The target is a DUF1876 domain-containing protein from Actinomycetota.

Target sequence: MMKAHFTGQTRDGRTVTWERGEWSGDPTLVRQADALRRDDDSMRGIATAIAAVVGADGQVSEALRQALDGD

Starting nanobody, numbered sequentially along the chain: QVQLVESGGGLVQAGGSLRLSCAASGNIRRIESMGWYRQTPGSQRELVATIDAIGGSLAGNTNYVDSVKGRFTISGDNAKNTVYLQMSSLKPEDTAVYYCNLRTRTRIPGLRLGYWGQGTQVTVSS

The predicted pose of the binder on its target:
Amino acid sequence: MMKAHFTGQTRDGRTVTWERGEWSGDPTLVRQADALRRDDDSMRGIATAIAAVVGADGQVSEALRQALDGD
Amino acid sequence: QVQLVESGGGLVQAGGSLRLSCAASGNIRRIESMGWYRQTPGSQRELVATIDAIGGSLAGNTNYVDSVKGRFTISGDNAKNTVYLQMSSLKPEDTAVYYCNLRTRTRIPGLRLGYWGQGTQVTVSS
Repeated sequence: MMKAHFTGQTRDGRTVTWERGEWSGDPTLVRQADALRRDDDSMRGIATAIAAVVGADGQVSEALRQALDGD
Repeated sequence: QVQLVESGGGLVQAGGSLRLSCAASGNIRRIESMGWYRQTPGSQRELVATIDAIGGSLAGNTNYVDSVKGRFTISGDNAKNTVYLQMSSLKPEDTAVYYCNLRTRTRIPGLRLGYWGQGTQVTVSS
């Protein structure tokens, strides 16, 4: 699966999603993730920003996990 | 993909016992810890018990919230990729949805990932 639909969800249920260059979800999470991404549009950069924003108490989609920790 | 499935919840009288199970499936790497959390309506999900991984095995340090110490025991069975919560001397205030949690390290220093189950209801009647 070469195109990614990256989603993260915080422990309290708020979400942030990146698909085909567009953010969606909770406005605060989007702002935070976009700030952490800076200008890095790579799949790894986007995935890292989302994972960092939702934190270890949250969860992330399988596509996102593969971008960070896949072989 | 990684999935966590809880079981063992139900209705029990005060003073009773239940054993919760959480089966983890999928290609799980870099396990840091597993644990149990619980949530009542109107409250945040709270830690109940955790067990650390040592060398890939759930055999490390355990931690408990004070209100369950001496009554609940967390343990792991690596052959079944399963963690358990043995609950004894149950009280009505233990009534909650219990969630299994898995925390992993990543190849990126300082970055952790979490996984959650769907939850299992425990109801303790007086």

Every structure here is predicted, and every binding outcome is computed from those structures rather than measured.

## Positions 29, 108 and 112

Is p.Arg29Lys/Ile108Val/Arg112Met going to bind worse than the starting design? No, it is predicted to bind better, and it becomes the current lead.

In the binder's CDR3 loop, Met112 settles against target Ala56, which arginine only grazed, plausibly because a nonpolar chain suits alanine's methyl group. Val108 loosens isoleucine's hold on target Arg44 and Thr48, while Lys29 in CDR1 keeps the salt bridge to target Asp71. No single edit can claim the gain.

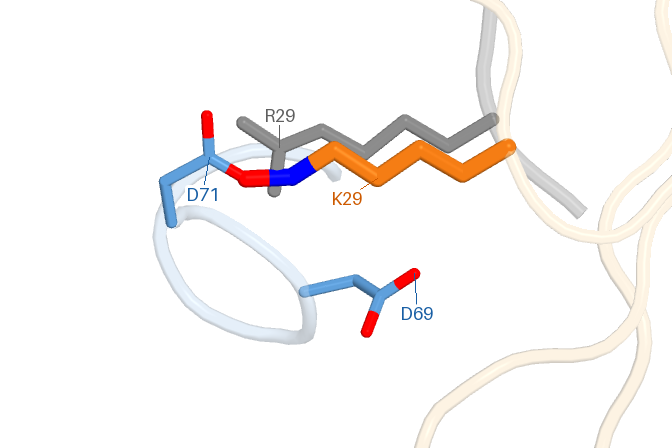
p.Arg29Lys near target Asp69 and Asp71, with the old side chain gray, the new one orange and target residues blue. Only one of the repeated predictions is pictured each time, with dashes for its possible hydrogen bonds; the description keeps to bonds found in a majority of the models.

## Positions 103, 107 and 113

How does binding shift, if at all, with p.Arg103Ile/Arg107Lys/Leu113Ile? The prediction shifts downward, so the current lead stays.

No reliable pose emerges, leaving only the old CDR3 contacts to reason from. Isoleucine cannot reproduce Arg103's salt bridge to target Asp57. The milder edits may also disturb Arg107's bridge to target Asp69 and Leu113's fit against target Val60, Arg65 and Leu68.

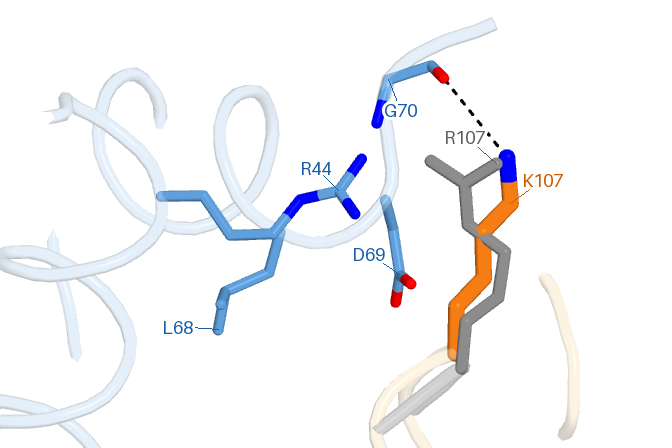
p.Arg107Lys with target Arg44, Leu68, Asp69 and Gly70.

## Positions 30, 111 and 113

How does p.Arg30Tyr/Leu111Arg/Leu113Phe compare with the current lead? It is predicted to underperform badly and is dropped.

Binder Leu111 covers target Thr48, Ala51, Ala52 and Leu68, a largely nonpolar patch where a charge is probably costly. Tyr30 also gives up CDR1's salt bridge to target Asp69, and Phe113 adds bulk. With the pose uncertain, all three remain suspects.

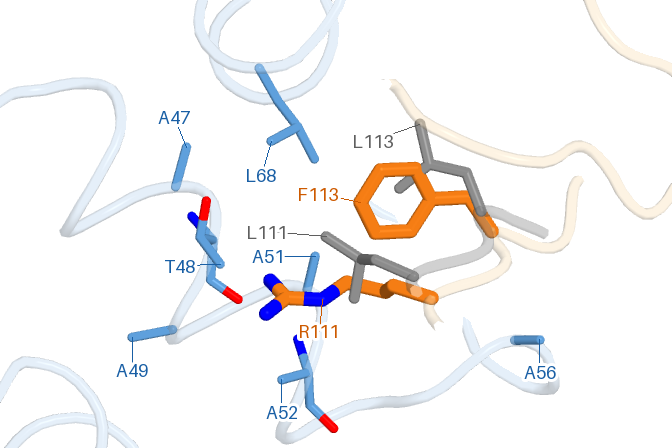
p.Leu111Arg/Leu113Phe laid onto the earlier pose, near target Thr48, Ala51, Ala52 and Leu68.

## Positions 29 and 106

True or false: p.Lys29Arg/Thr106Leu costs the design some binding? True, much of its predicted binding is lost, and neither edit is kept.

Arg29 already bridged to target Asp71 in the starting design, and Thr106 in CDR3 merely brushes target Leu68 and Asp69. Leucine might crowd that spot, but the candidate has no dependable pose, and the old contacts do not explain so large a drop.

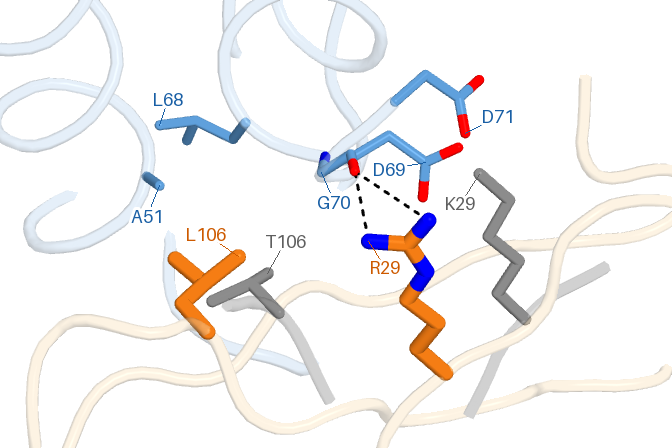
p.Lys29Arg/Thr106Leu with target Leu68, Asp69 and Asp71.

## Positions 103, 111 and 115

Plainly, does p.Arg103Tyr/Leu111Thr/Tyr115Lys help or harm? It harms predicted binding severely and is set aside.

The binder cannot be placed with confidence, and each edit offers a possible reason. Tyr103 lacks the charge that paired with target Asp57, Thr111 brings less nonpolar surface to the target's alanine patch, and Lys115 puts a positive charge where tyrosine hydrogen-bonded to target Arg65.

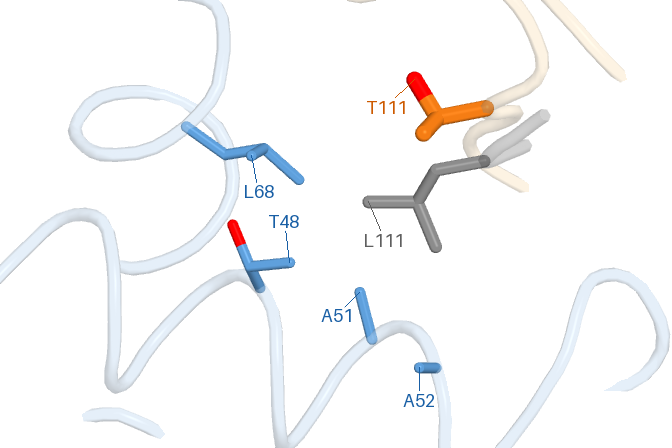
p.Leu111Thr laid onto the earlier pose, with target Thr48, Ala51, Ala52 and Leu68.

## Positions 103 and 115

Will p.Arg103Lys/Tyr115Ala bind worse? No, it is predicted to bind far better and becomes the current lead.

Lys103 preserves the salt bridge to target Asp57 and now rests against that residue as well as Ala56. Ala115 gives up tyrosine's hydrogen bond and packing with target Arg65, which now bonds to binder Thr104. Perhaps removing the ring lets the loop settle, though the two edits are not separated.

Elsewhere, binder Val2 gains a backbone hydrogen bond to target Glu62, and binder Thr106 meets target Leu68. The gain comes despite losing Lys29's salt bridge and some packing by Arg107 and Leu111.

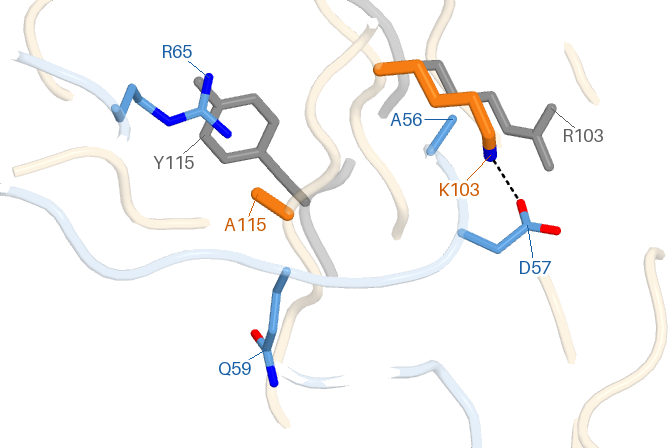
p.Arg103Lys/Tyr115Ala with target Ala56, Asp57, Gln59 and Arg65.

## Positions 105 and 114

Which way, if any, does p.Arg105Gln/Gly114Leu move binding? Sharply downward in the prediction, so the current lead stands.

Binder Arg105 has no lasting target contact, whereas Gly114's backbone hydrogen-bonds to target Arg65. Glycine allows close approaches and backbone angles that leucine does not, which may be why no convincing pose appears.

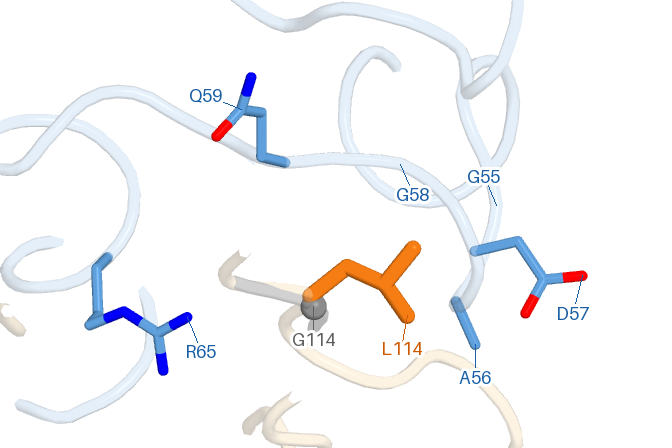
p.Gly114Leu laid onto the earlier pose, near target Ala56, Asp57, Gly58 and Arg65.

## Positions 104 and 112

How does p.Thr104Ile/Met112Leu measure up to the current lead? It is predicted to fall far short and is discarded.

Leu112 still lies against target Ala56. Ile104, however, lacks threonine's hydroxyl, and target Arg65 loses its hydrogen bonds to both binder position 104 and the Gly114 backbone. That polar loss seems the likelier cause.

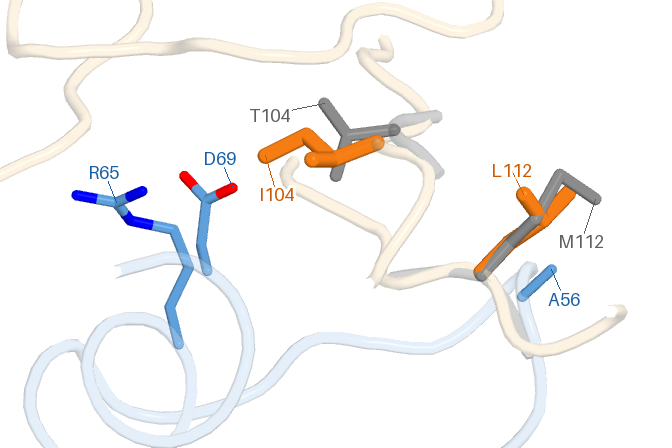
p.Thr104Ile/Met112Leu with target Ala56, Arg65 and Asp69.

## Positions 104 and 113

Is it true that p.Thr104Ser/Leu113Val sacrifices binding? It is, by the prediction, and the current lead remains.

Ser104 keeps the hydrogen bond to target Arg65, but the shorter Val113 holds only target Val60, losing Arg65 and Leu68. Binder Trp116 also slips from target Arg11 and Asp57. New packing elsewhere apparently fails to compensate.

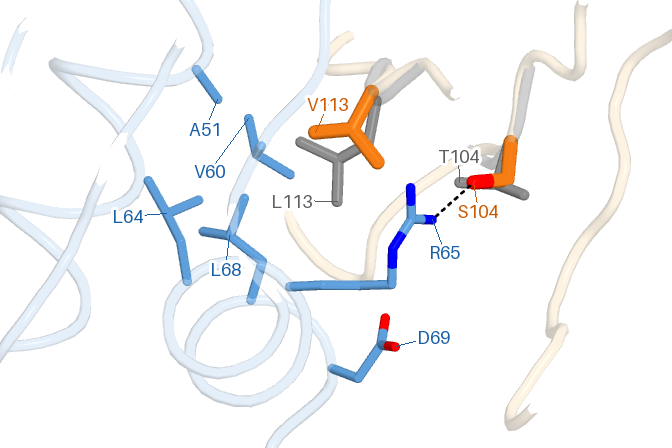
p.Thr104Ser/Leu113Val with target Val60, Arg65 and Leu68.

## Positions 105 and 111

Does p.Arg105Tyr/Leu111Phe help or hurt? It hurts modelled binding greatly and is not kept.

Phenylalanine is nonpolar like leucine, but its rigid ring may not fit against target Thr48, Ala51 and Ala52. No trustworthy pose confirms this, and binder position 105 could affect loop shape even without a steady target contact.

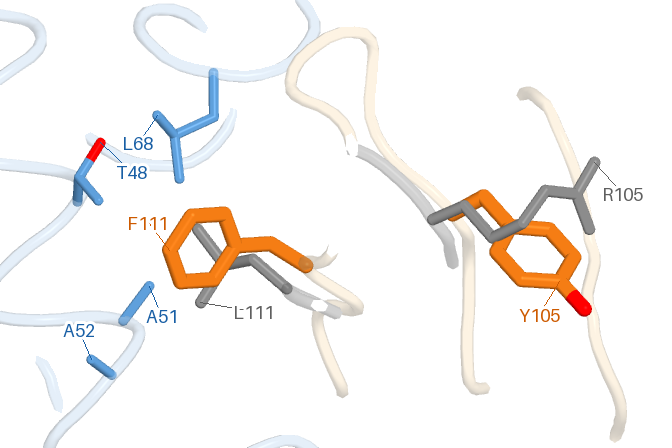
p.Arg105Tyr/Leu111Phe with target Thr48, Ala51, Ala52 and Leu68.

## Positions 107 and 113

Is p.Arg107Ile/Leu113Met going to bind worse? No, predicted binding is better, and this candidate becomes the current lead.

By now binder Arg107 only skims the target, near the like-charged Arg44. Ile107 nestles against target Arg44, Leu68, Asp69 and Gly70, and its backbone hydrogen-bonds to that of Leu68. Met113 retains leucine's partners. Binder Lys29 and Arg30 also gain contacts with target Asp69, though Trp116 loses some packing. Trading a loose charge for a snug fit may explain the gain, but neither edit is tested alone.

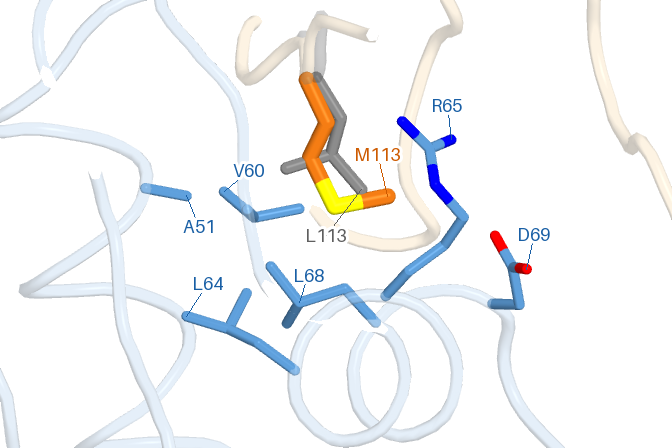
p.Leu113Met with target Val60, Leu64, Arg65 and Leu68.

## Positions 30 and 111

Where does binding go with p.Arg30Asn/Leu111Asn? The prediction falls steeply, and both edits are dropped.

Neutral Asn30 cannot replace arginine's salt bridge to target Asp69, and Asn111 offers a polar amide to the patch around target Ala51 and Ala52. Either could account for the lack of a settled pose.

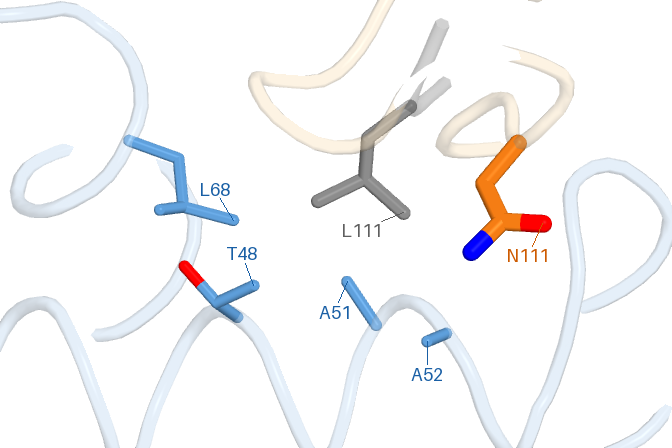
p.Leu111Asn laid onto the earlier pose, with target Thr48, Ala51, Ala52 and Leu68.

## Positions 107 and 115

How would you rate p.Ile107Val/Ala115Tyr against the current lead? It is expected to do much worse and is rejected.

Val107 keeps the backbone bond to target Leu68 but loses packing with Arg44 and Gly70. Tyr115 again leans on target Arg65, while that arginine's hydrogen bonds to binder Thr104 and Gly114 disappear. This fits the idea that the ring displaces more useful interactions.

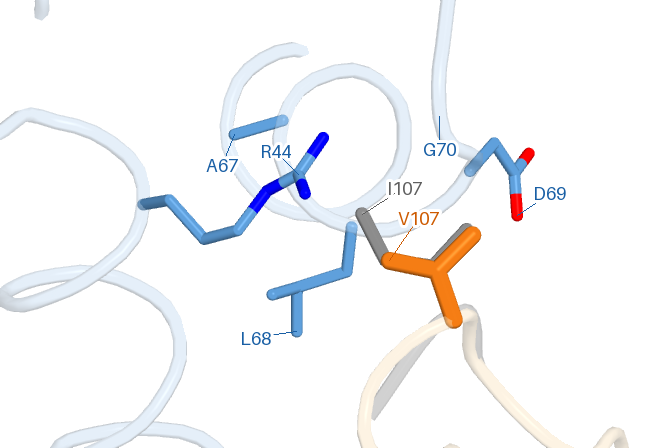
p.Ile107Val with target Arg44, Leu68, Asp69 and Gly70.

## Positions 27, 111 and 114

True or false: p.Asn27Lys/Leu111Phe/Gly114Asn gives up binding? True, the computed loss is large, and the current lead is unchanged.

Asn27 in CDR1 hardly reaches target Asp69. The other edits repeat earlier suspects: a ring at the target's alanine patch, and removal of the glycine that bonds to target Arg65. The pose is unresolved, and blame cannot be apportioned.

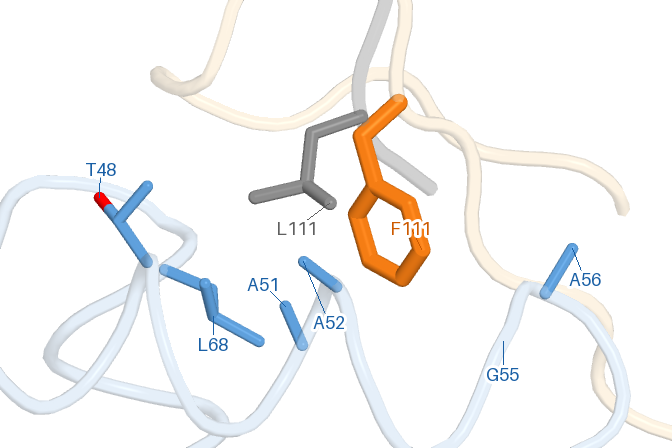
p.Leu111Phe with target Thr48, Ala51, Ala52 and Ala56.

## Positions 30 and 113

Is p.Arg30Asn/Met113Val a help or a harm? It does great harm to predicted binding and is left behind.

Asn30 loses arginine's salt bridge and hydrogen bond to target Asp69, and binder Ile107 stops packing there too. Val113 again reaches target Val60 without Arg65 or Leu68, suggesting that this position needs length.

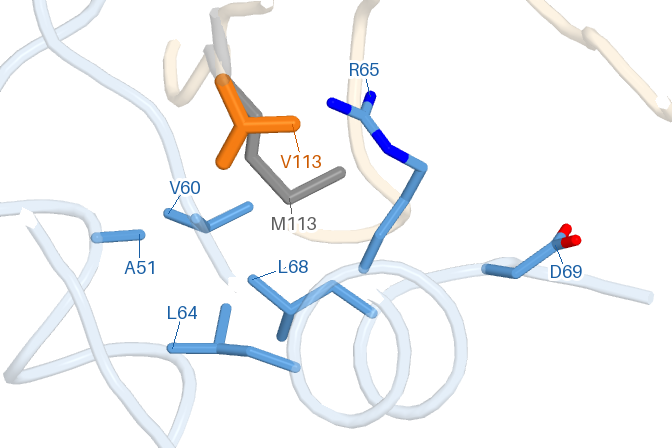
p.Met113Val with target Val60, Arg65 and Leu68.

## Positions 103 and 113

Will p.Lys103Glu/Met113Gln bind worse? Yes, it is predicted to bind far worse, and neither edit carries forward.

Glu103 would face target Asp57 with a like charge, and Gln113 would bring a polar amide to target Val60 and Leu68. Both are plausible penalties, although there is no credible pose to inspect.

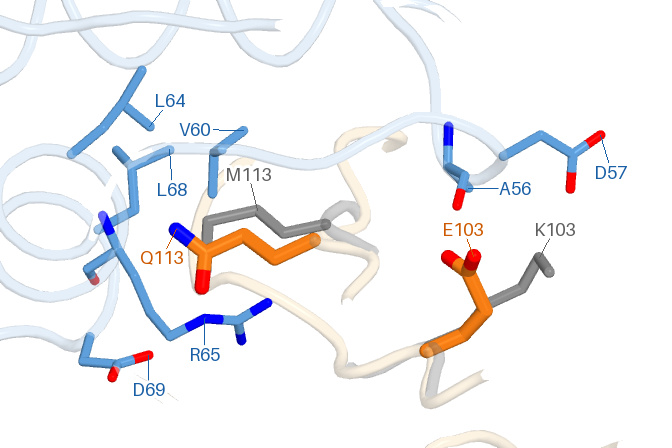
p.Lys103Glu/Met113Gln laid onto the earlier pose, with target Asp57, Val60, Arg65 and Leu68.

## What this target wants

The best design overall is p.Arg29Lys/Arg103Lys/Arg107Ile/Ile108Val/Arg112Met/Leu113Met/Tyr115Ala. It has a confidently modelled interface and is predicted to bind far better than the start.

Its sequence: QVQLVESGGGLVQAGGSLRLSCAASGNIKRIESMGWYRQTPGSQRELVATIDAIGGSLAGNTNYVDSVKGRFTISGDNAKNTVYLQMSSLKPEDTAVYYCNLKTRTIVPGLMMGAWGQGTQVTVSS

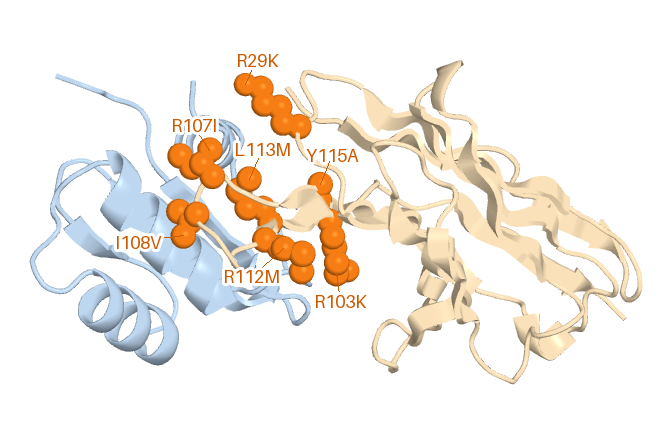
The whole final complex, with the target pale blue, the binder pale orange and side chains that differ from the start as orange spheres.

Because edits always come in groups, each position's preference is an inference. The predictions favor a CDR3 with well-sized nonpolar side chains: Leu111 on target Thr48, Ala51 and Ala52, methionine or leucine at 113 spanning target Val60 to Leu68, Ile107 between target Arg44 and Leu68, and Met112 on target Ala56.

Around these, they favor positive charges facing the target's aspartates, with Lys103 at Asp57 and Arg30 at Asp69. Target Arg65 appears best served by a hydroxyl at binder position 104, glycine at 114 and a small residue at 115.

They disfavor polar, charged or aromatic replacements at 111, short or polar ones at 113, added bulk at 114 or 115, and loss of the positive charge at 30 or 103.